Q: A lysine on one strand of COG1872, a protein from a hydrothermal vent metagenome, offers a binder both a positive charge and a long hydrocarbon stem. How does this nanobody engage it?

Target: MQREKSSHSDSPTKNYLSPAPDKAGIYLKVILQPGASKEMIVGPYQGSLKVKVNSRPVEGAANKNLVALISKSMHVAKSSIVIKQGKTSRSKVLLIKGITMNEADKYIDAVIAKSNR

Starting nanobody: QVQLVESGGGLVQAGDSLRLSCAASGRTDGLAYLGWFRQAPGKERERVASIDWSDGSTDYADSVKGRFTISRDNAKRTLYLQMNTLKPEDTAVYYCAADFFFRGRYWGQGTQVTVSS

In silico complex, binder last:
């Protein structure tokens, strides 16, 4: 029986947000829209968090702007943010250290609410 | 849906070596970590070693550092645990685990390792 002791949950409240194991932080799935005139966290989009950055989708530039925006939005140091998947893709998975699921959920909700004002 | 099958457990004497294998099958997109856990009778399941699927970096529990080595064979989709200088306190059921960014953790059914003094 492969799943005798299943820790598998159905899904997180937000499809783009998941706890990392051993309290290492959280995973955030983003879909990046580069070349935008305004940098912002837009909101949910097809299982990802849509994020606009003011850069061309060239190697490194969009990633740097993304990390800076997430750092500011989640109140964590830039060094606490690691791109785990999609370094050269608009679809990315970030590890964000030093933050809980509850904190991340609250900060994302707050930022989306401000974006819709 | 991923399936994990452990093999290689058994009864050995203190000081002996043993190599565990974990064959992974099924869909592995979004895989974050593969690792080994163990559970001794009456104790909570504890992490022994893990490997980051994307960059191959490894992490070990302090109790096994220098004695155990985790490795992978990407072509065979197989995870290994080389256990050297085994001690009676290493006696446990050893489980392979796969951590996904957004699908949770999946377990194998376990393989018994017994180290006699």

A: The structures and binding effects described here are all computed, and none is measured. Numbering runs sequentially along each chain, without an antibody scheme. That lysine, target Lys84, forms a salt bridge with the binder's Asp52 in CDR2 and a hydrogen bond with Tyr33 in CDR1. Nearby, Phe101 and Phe102 of CDR3 lie against the target's strands.

Q: The first round puts histidine in place of Phe101, which rests on target Tyr27, Lys84, Gln85 and Val93 and makes a backbone hydrogen bond to Ser18. What happens?

A: The mutation is predicted to be very harmful, leaving no reliable binding mode. Histidine is probably too small and polar for this patch. The starting design remains the current lead.

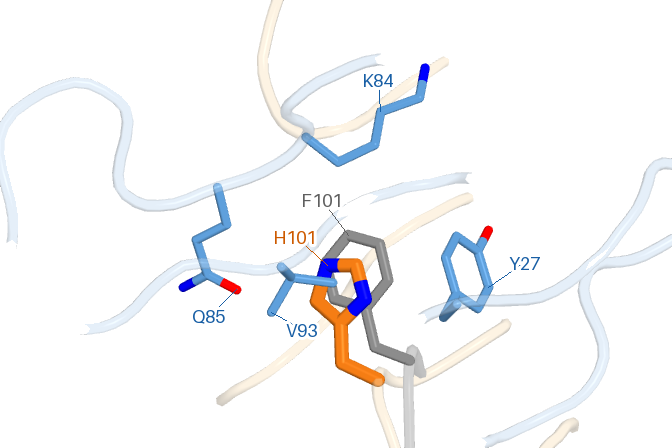
Histidine (new, orange) in place of Phe101 (old, gray), with target Tyr27, Lys84, Gln85 and Val93 in blue. Each close-up shows one of several predicted models, with close polar atoms joined by dashes; the text goes by what most predictions agree on, which may be fewer bonds.

Q: What about isoleucine in place of Tyr33, tyrosine in place of Phe101, and glutamate in place of both Asp99 and Tyr106? Tyr33 bonds to target Lys84, while in CDR3, Asp99 grazes target Pro21 and Tyr106 leans on target Arg3.

A: Together they are expected to enhance affinity, and all four enter the current lead. The nanobody shifts: Ile33 settles against target Pro21, and Ser54 now touches and hydrogen-bonds to target Lys84. Tyr101 and Glu99 keep their predecessors' contacts, while Glu106 has no lasting partner. No single mutation can take the credit.

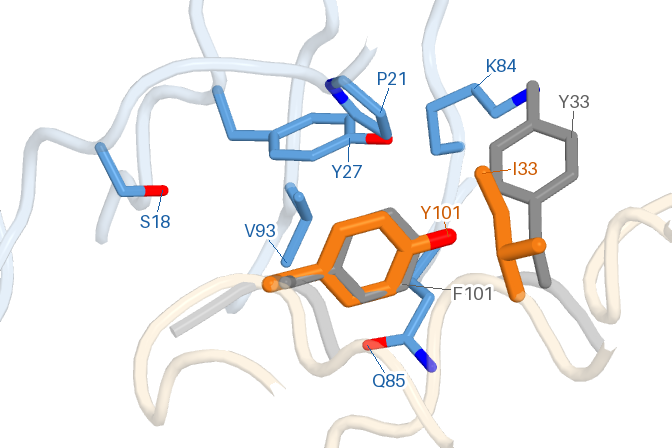
Tyrosine in place of Phe101 and isoleucine in place of Tyr33, with target Pro21, Tyr27 and Lys84.

Q: Next come isoleucine in place of Leu31, tyrosine in place of Ala32, aspartate in place of Glu99 and phenylalanine in place of Tyr101. The first three old residues only brush target Gln85, Tyr27 and Pro21, respectively; Tyr101 covers the patch around target Val93.

A: This set is predicted to be strongly deleterious, and no dependable complex emerges. A ring at position 32 might crowd the interface, but this round cannot separate the four.

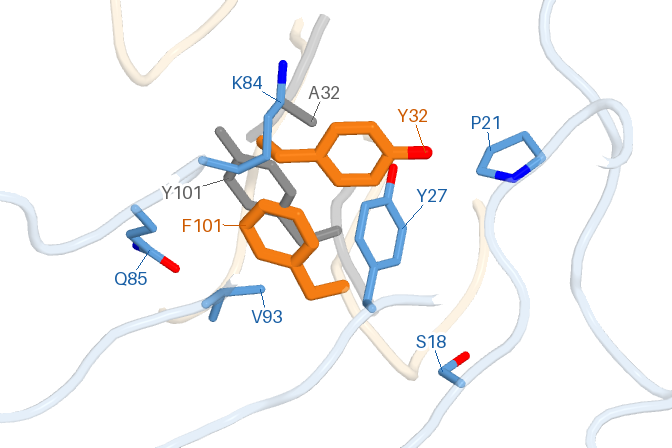
Phenylalanine in place of Tyr101 and tyrosine in place of Ala32, with target Tyr27, Lys84 and Gln85.

Q: And tryptophan in place of Leu31, glutamate in place of Asp55, leucine in place of Tyr101 and tyrosine in place of Phe102? Asp55 skims target Lys84, whereas Phe102 nestles among target Tyr16, Leu17, Ser18, Tyr27, Leu28, Lys29 and Val93.

A: They are expected to reduce affinity sharply. The nanobody's placement becomes uncertain, perhaps because both closely packed CDR3 rings change at once.

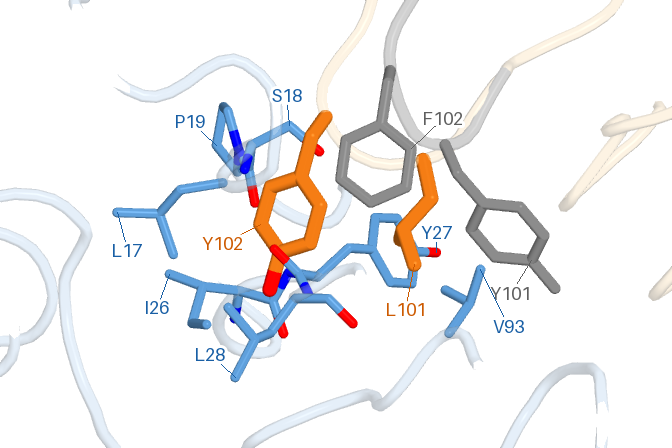
Tyrosine in place of Phe102 and leucine in place of Tyr101, overlaid on the earlier pose, with target Leu17, Tyr27 and Val93.

Q: What about serine in place of Ala32, at the edge of target Tyr27, with methionine in place of Tyr101, which lies against that same ring?

A: The pair is predicted to be very harmful, with no convincing fit. Flexible methionine may be a poor substitute for a flat ring, though serine could contribute.

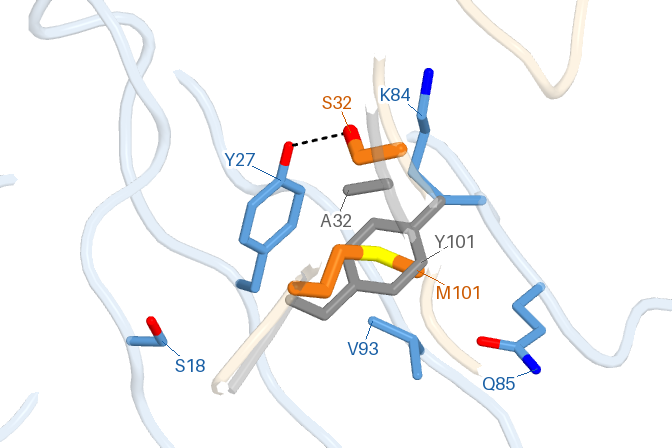
Methionine in place of Tyr101 and serine in place of Ala32, with target Tyr27, Lys84 and Val93.

Q: Suppose the only mutation is tyrosine in place of Phe102, amid target Leu17, Tyr27 and their neighbors?

A: That one hydroxyl is predicted to be severely deleterious, and the binding mode is no longer well defined. The site probably lacks the room or a hydrogen-bonding partner for it.

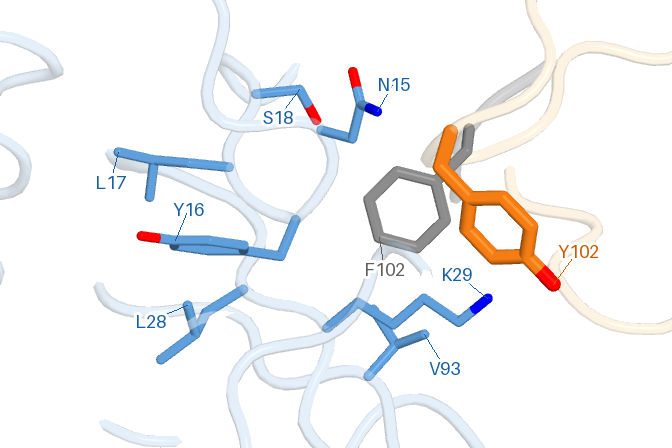
Tyrosine in place of Phe102, with target Tyr16, Leu17, Lys29 and Val93.

Q: Another round has leucine in place of Ile33, glutamine in place of Asp52, glutamate in place of Tyr101 and tryptophan in place of Phe102. The old residues supply packing on target Pro21, the salt bridge and both central rings.

A: Affinity is expected to be greatly reduced, and no trustworthy contacts remain to inspect. Losing a charge pair, burying a carboxylate and enlarging a snug ring could each be costly.

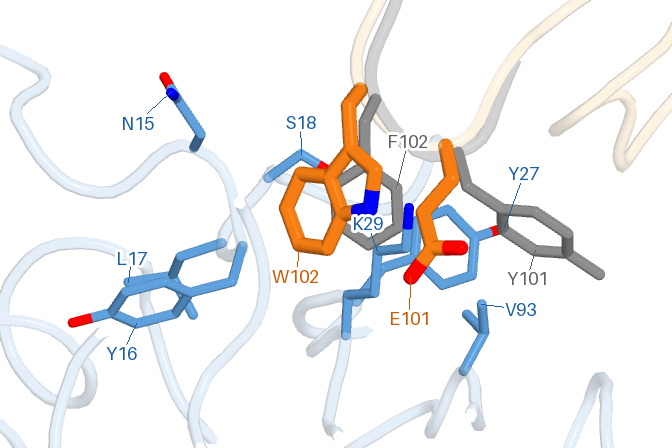
Tryptophan in place of Phe102 and glutamate in place of Tyr101, overlaid on the earlier pose, with target Leu17, Tyr27 and Val93.

Q: How do glutamine in place of Tyr101 and threonine in place of Phe102 fare, where both rings meet target Tyr27 and Val93?

A: They are predicted to be highly harmful, giving no settled arrangement. Smaller, polar side chains presumably cover this surface poorly.

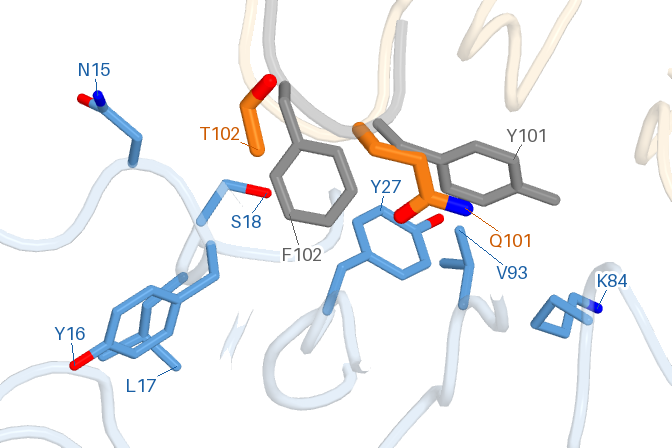
Glutamine in place of Tyr101 and threonine in place of Phe102, overlaid on the earlier pose, with target Ser18, Tyr27 and Val93.

Q: And alanine in place of Ile33, which sits on target Pro21, with leucine in place of Phe102, which sits on the strands?

A: This too is expected to reduce affinity greatly, with no credible complex. Both positions stay hydrophobic but shrink, suggesting that size or shape matters in at least one.

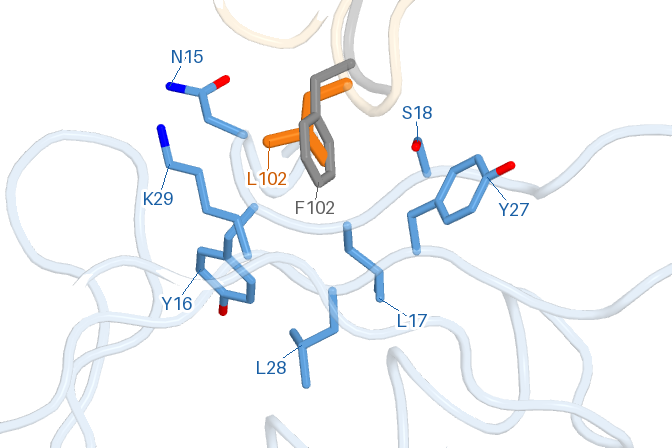
Leucine in place of Phe102, with target Leu17, Tyr27 and Lys29.

Q: What about just aspartate in place of Glu99, which grazes target Pro21, and phenylalanine in place of Tyr101, on the target's Val93 patch?

A: These two reversions are predicted to be beneficial and join the current lead. Asp99 lies more closely against target Pro21, and Phe101 keeps the same contacts as tyrosine. Either could supply the gain. Both also appear in the third round, so that loss now points to Ile31, Tyr32 or the two together.

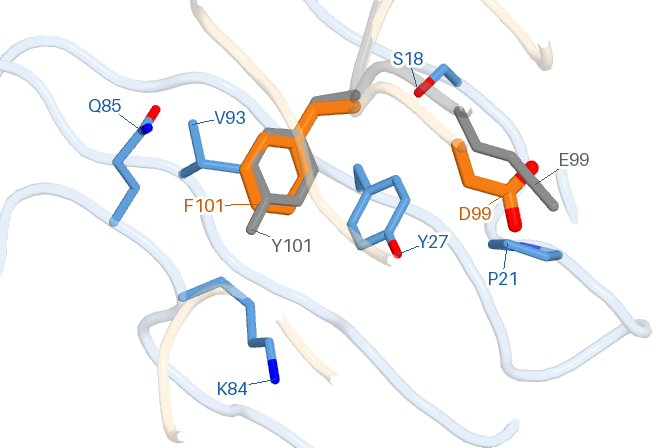
Phenylalanine in place of Tyr101 and aspartate in place of Glu99, with target Pro21, Tyr27 and Val93.

Q: Trp53 in CDR2 has no consistent contact with the target. Does valine in place of Trp53 matter?

A: It is predicted to be helpful and is carried forward. Valine finds no steady partner either, so the contacts do not explain the gain.

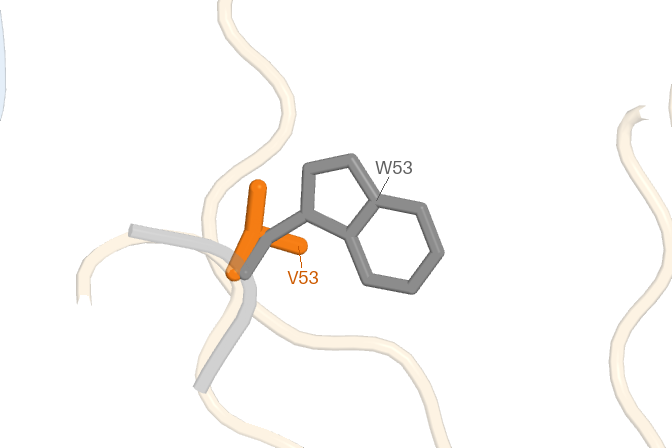
Valine in place of Trp53, with no target residue near enough to draw.

Q: In CDR1, what about alanine in place of Gly30 and histidine in place of Ala32? The originals lightly touch target Gln85 and Tyr27, respectively.

A: The pair is predicted to be deleterious. His32 hydrogen-bonds to target Tyr27 and presses on it and Lys84, and binder Arg105 gains a salt bridge with target Asp22. However, Phe101 loses its backbone bond to target Ser18. The added contacts may come at the cost of seating CDR3 well.

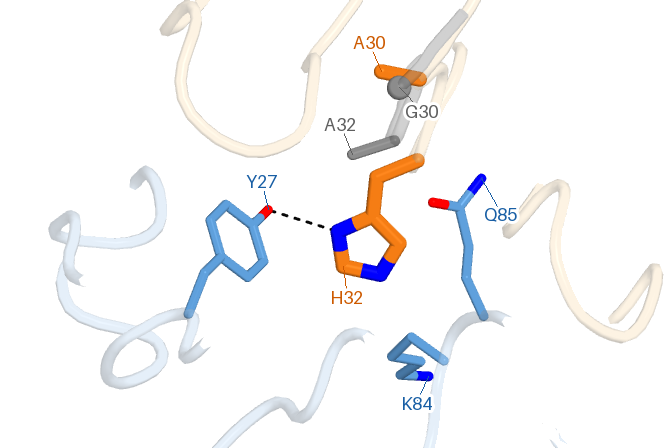
Histidine in place of Ala32 and alanine in place of Gly30, with target Tyr27, Lys84 and Gln85.

Q: And serine in place of Asp52 with histidine in place of Ser54? The old pair holds target Lys84 by a salt bridge and a hydrogen bond.

A: The change is expected to reduce affinity. His54 still touches the lysine and bonds to the backbone of target Ile83, but Ser52 hardly reaches the lysine. The new bond apparently cannot repay the two lost interactions.

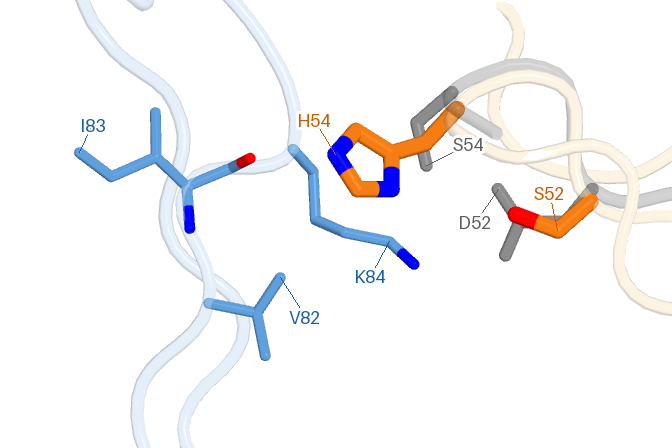
Histidine in place of Ser54 and serine in place of Asp52, with target Val82, Ile83 and Lys84.

Q: What follows from arginine in place of Ile33, the partner of target Pro21, and lysine in place of Thr58, which has no stable contact?

A: The combination is predicted to be harmful. Arg33 only skims the proline, and Lys58 finds no regular partner. Lost packing may be responsible, as may extra positive charge on a binder that must approach a lysine.

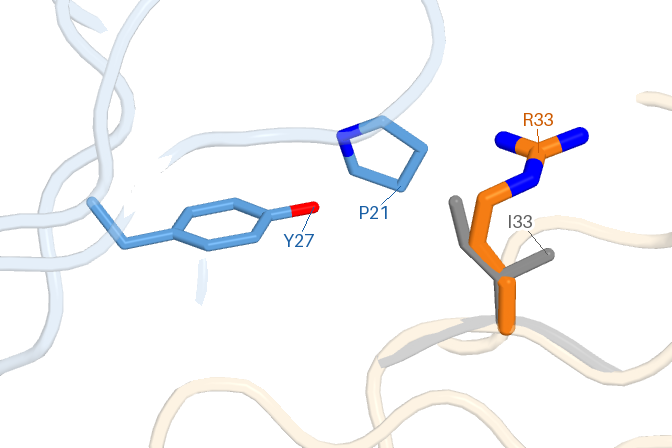
Arginine in place of Ile33, with target Pro21 and Tyr27.

Q: How about phenylalanine in place of Ser54, which both touches and hydrogen-bonds to target Lys84?

A: Reduced affinity is expected. The ring lies against the lysine but makes no hydrogen bond, suggesting that serine's polar interaction is worth more than added bulk.

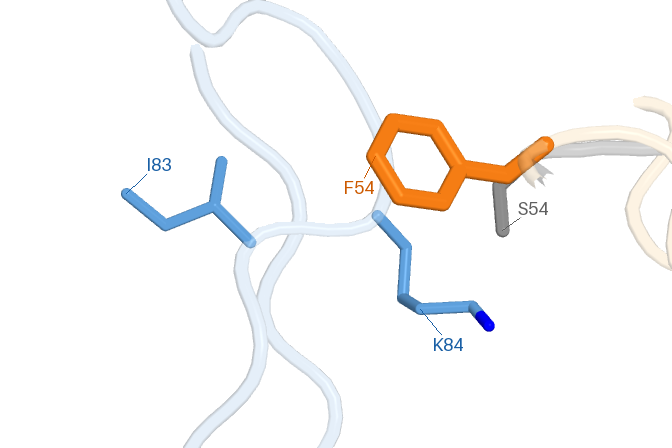
Phenylalanine in place of Ser54, with target Ile83 and Lys84.

Q: And phenylalanine in place of Ile33, against target Pro21?

A: It is predicted to be deleterious. The ring makes only glancing contact with target Pro21 and Tyr27, so branched isoleucine seems the better shape.

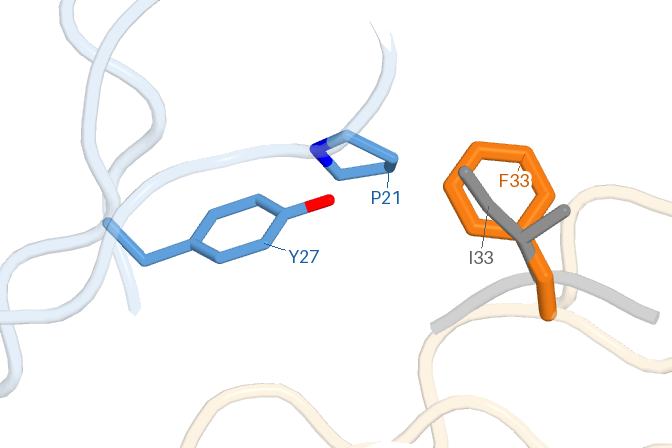
Phenylalanine in place of Ile33, with target Pro21 and Tyr27.

Q: Which design is best overall?

A: The current lead, with isoleucine in place of Tyr33, valine in place of Trp53 and glutamate in place of Tyr106. It is predicted to bind far better than the start, through a confidently modelled interface.

Its sequence: QVQLVESGGGLVQAGDSLRLSCAASGRTDGLAILGWFRQAPGKERERVASIDVSDGSTDYADSVKGRFTISRDNAKRTLYLQMNTLKPEDTAVYYCAADFFFRGREWGQGTQVTVSS

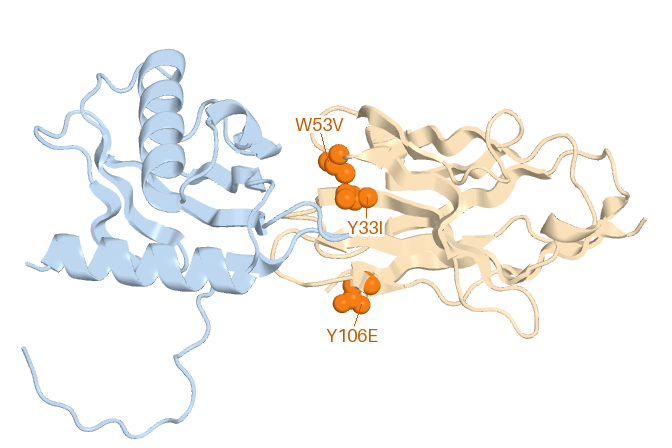
The whole final complex, with the target pale blue, the binder pale orange and side chains that differ from the start as orange spheres.

Q: What does this target want from a binder?

A: The predictions favor two CDR3 rings over target Tyr27 and Val93: phenylalanine at 102, and phenylalanine or tyrosine at 101 with its backbone bond to target Ser18 intact. They favor Asp52 and Ser54 as charged and polar partners for target Lys84, and Ile33 and Asp99 against target Pro21. They disfavor histidine at binder position 101, a hydroxyl on the ring at 102, and phenylalanine at 33 or 54. With less certainty, since those mutations come in groups, they also argue against nonaromatic side chains at 101 or 102, bulk at 32 and giving up the salt bridge.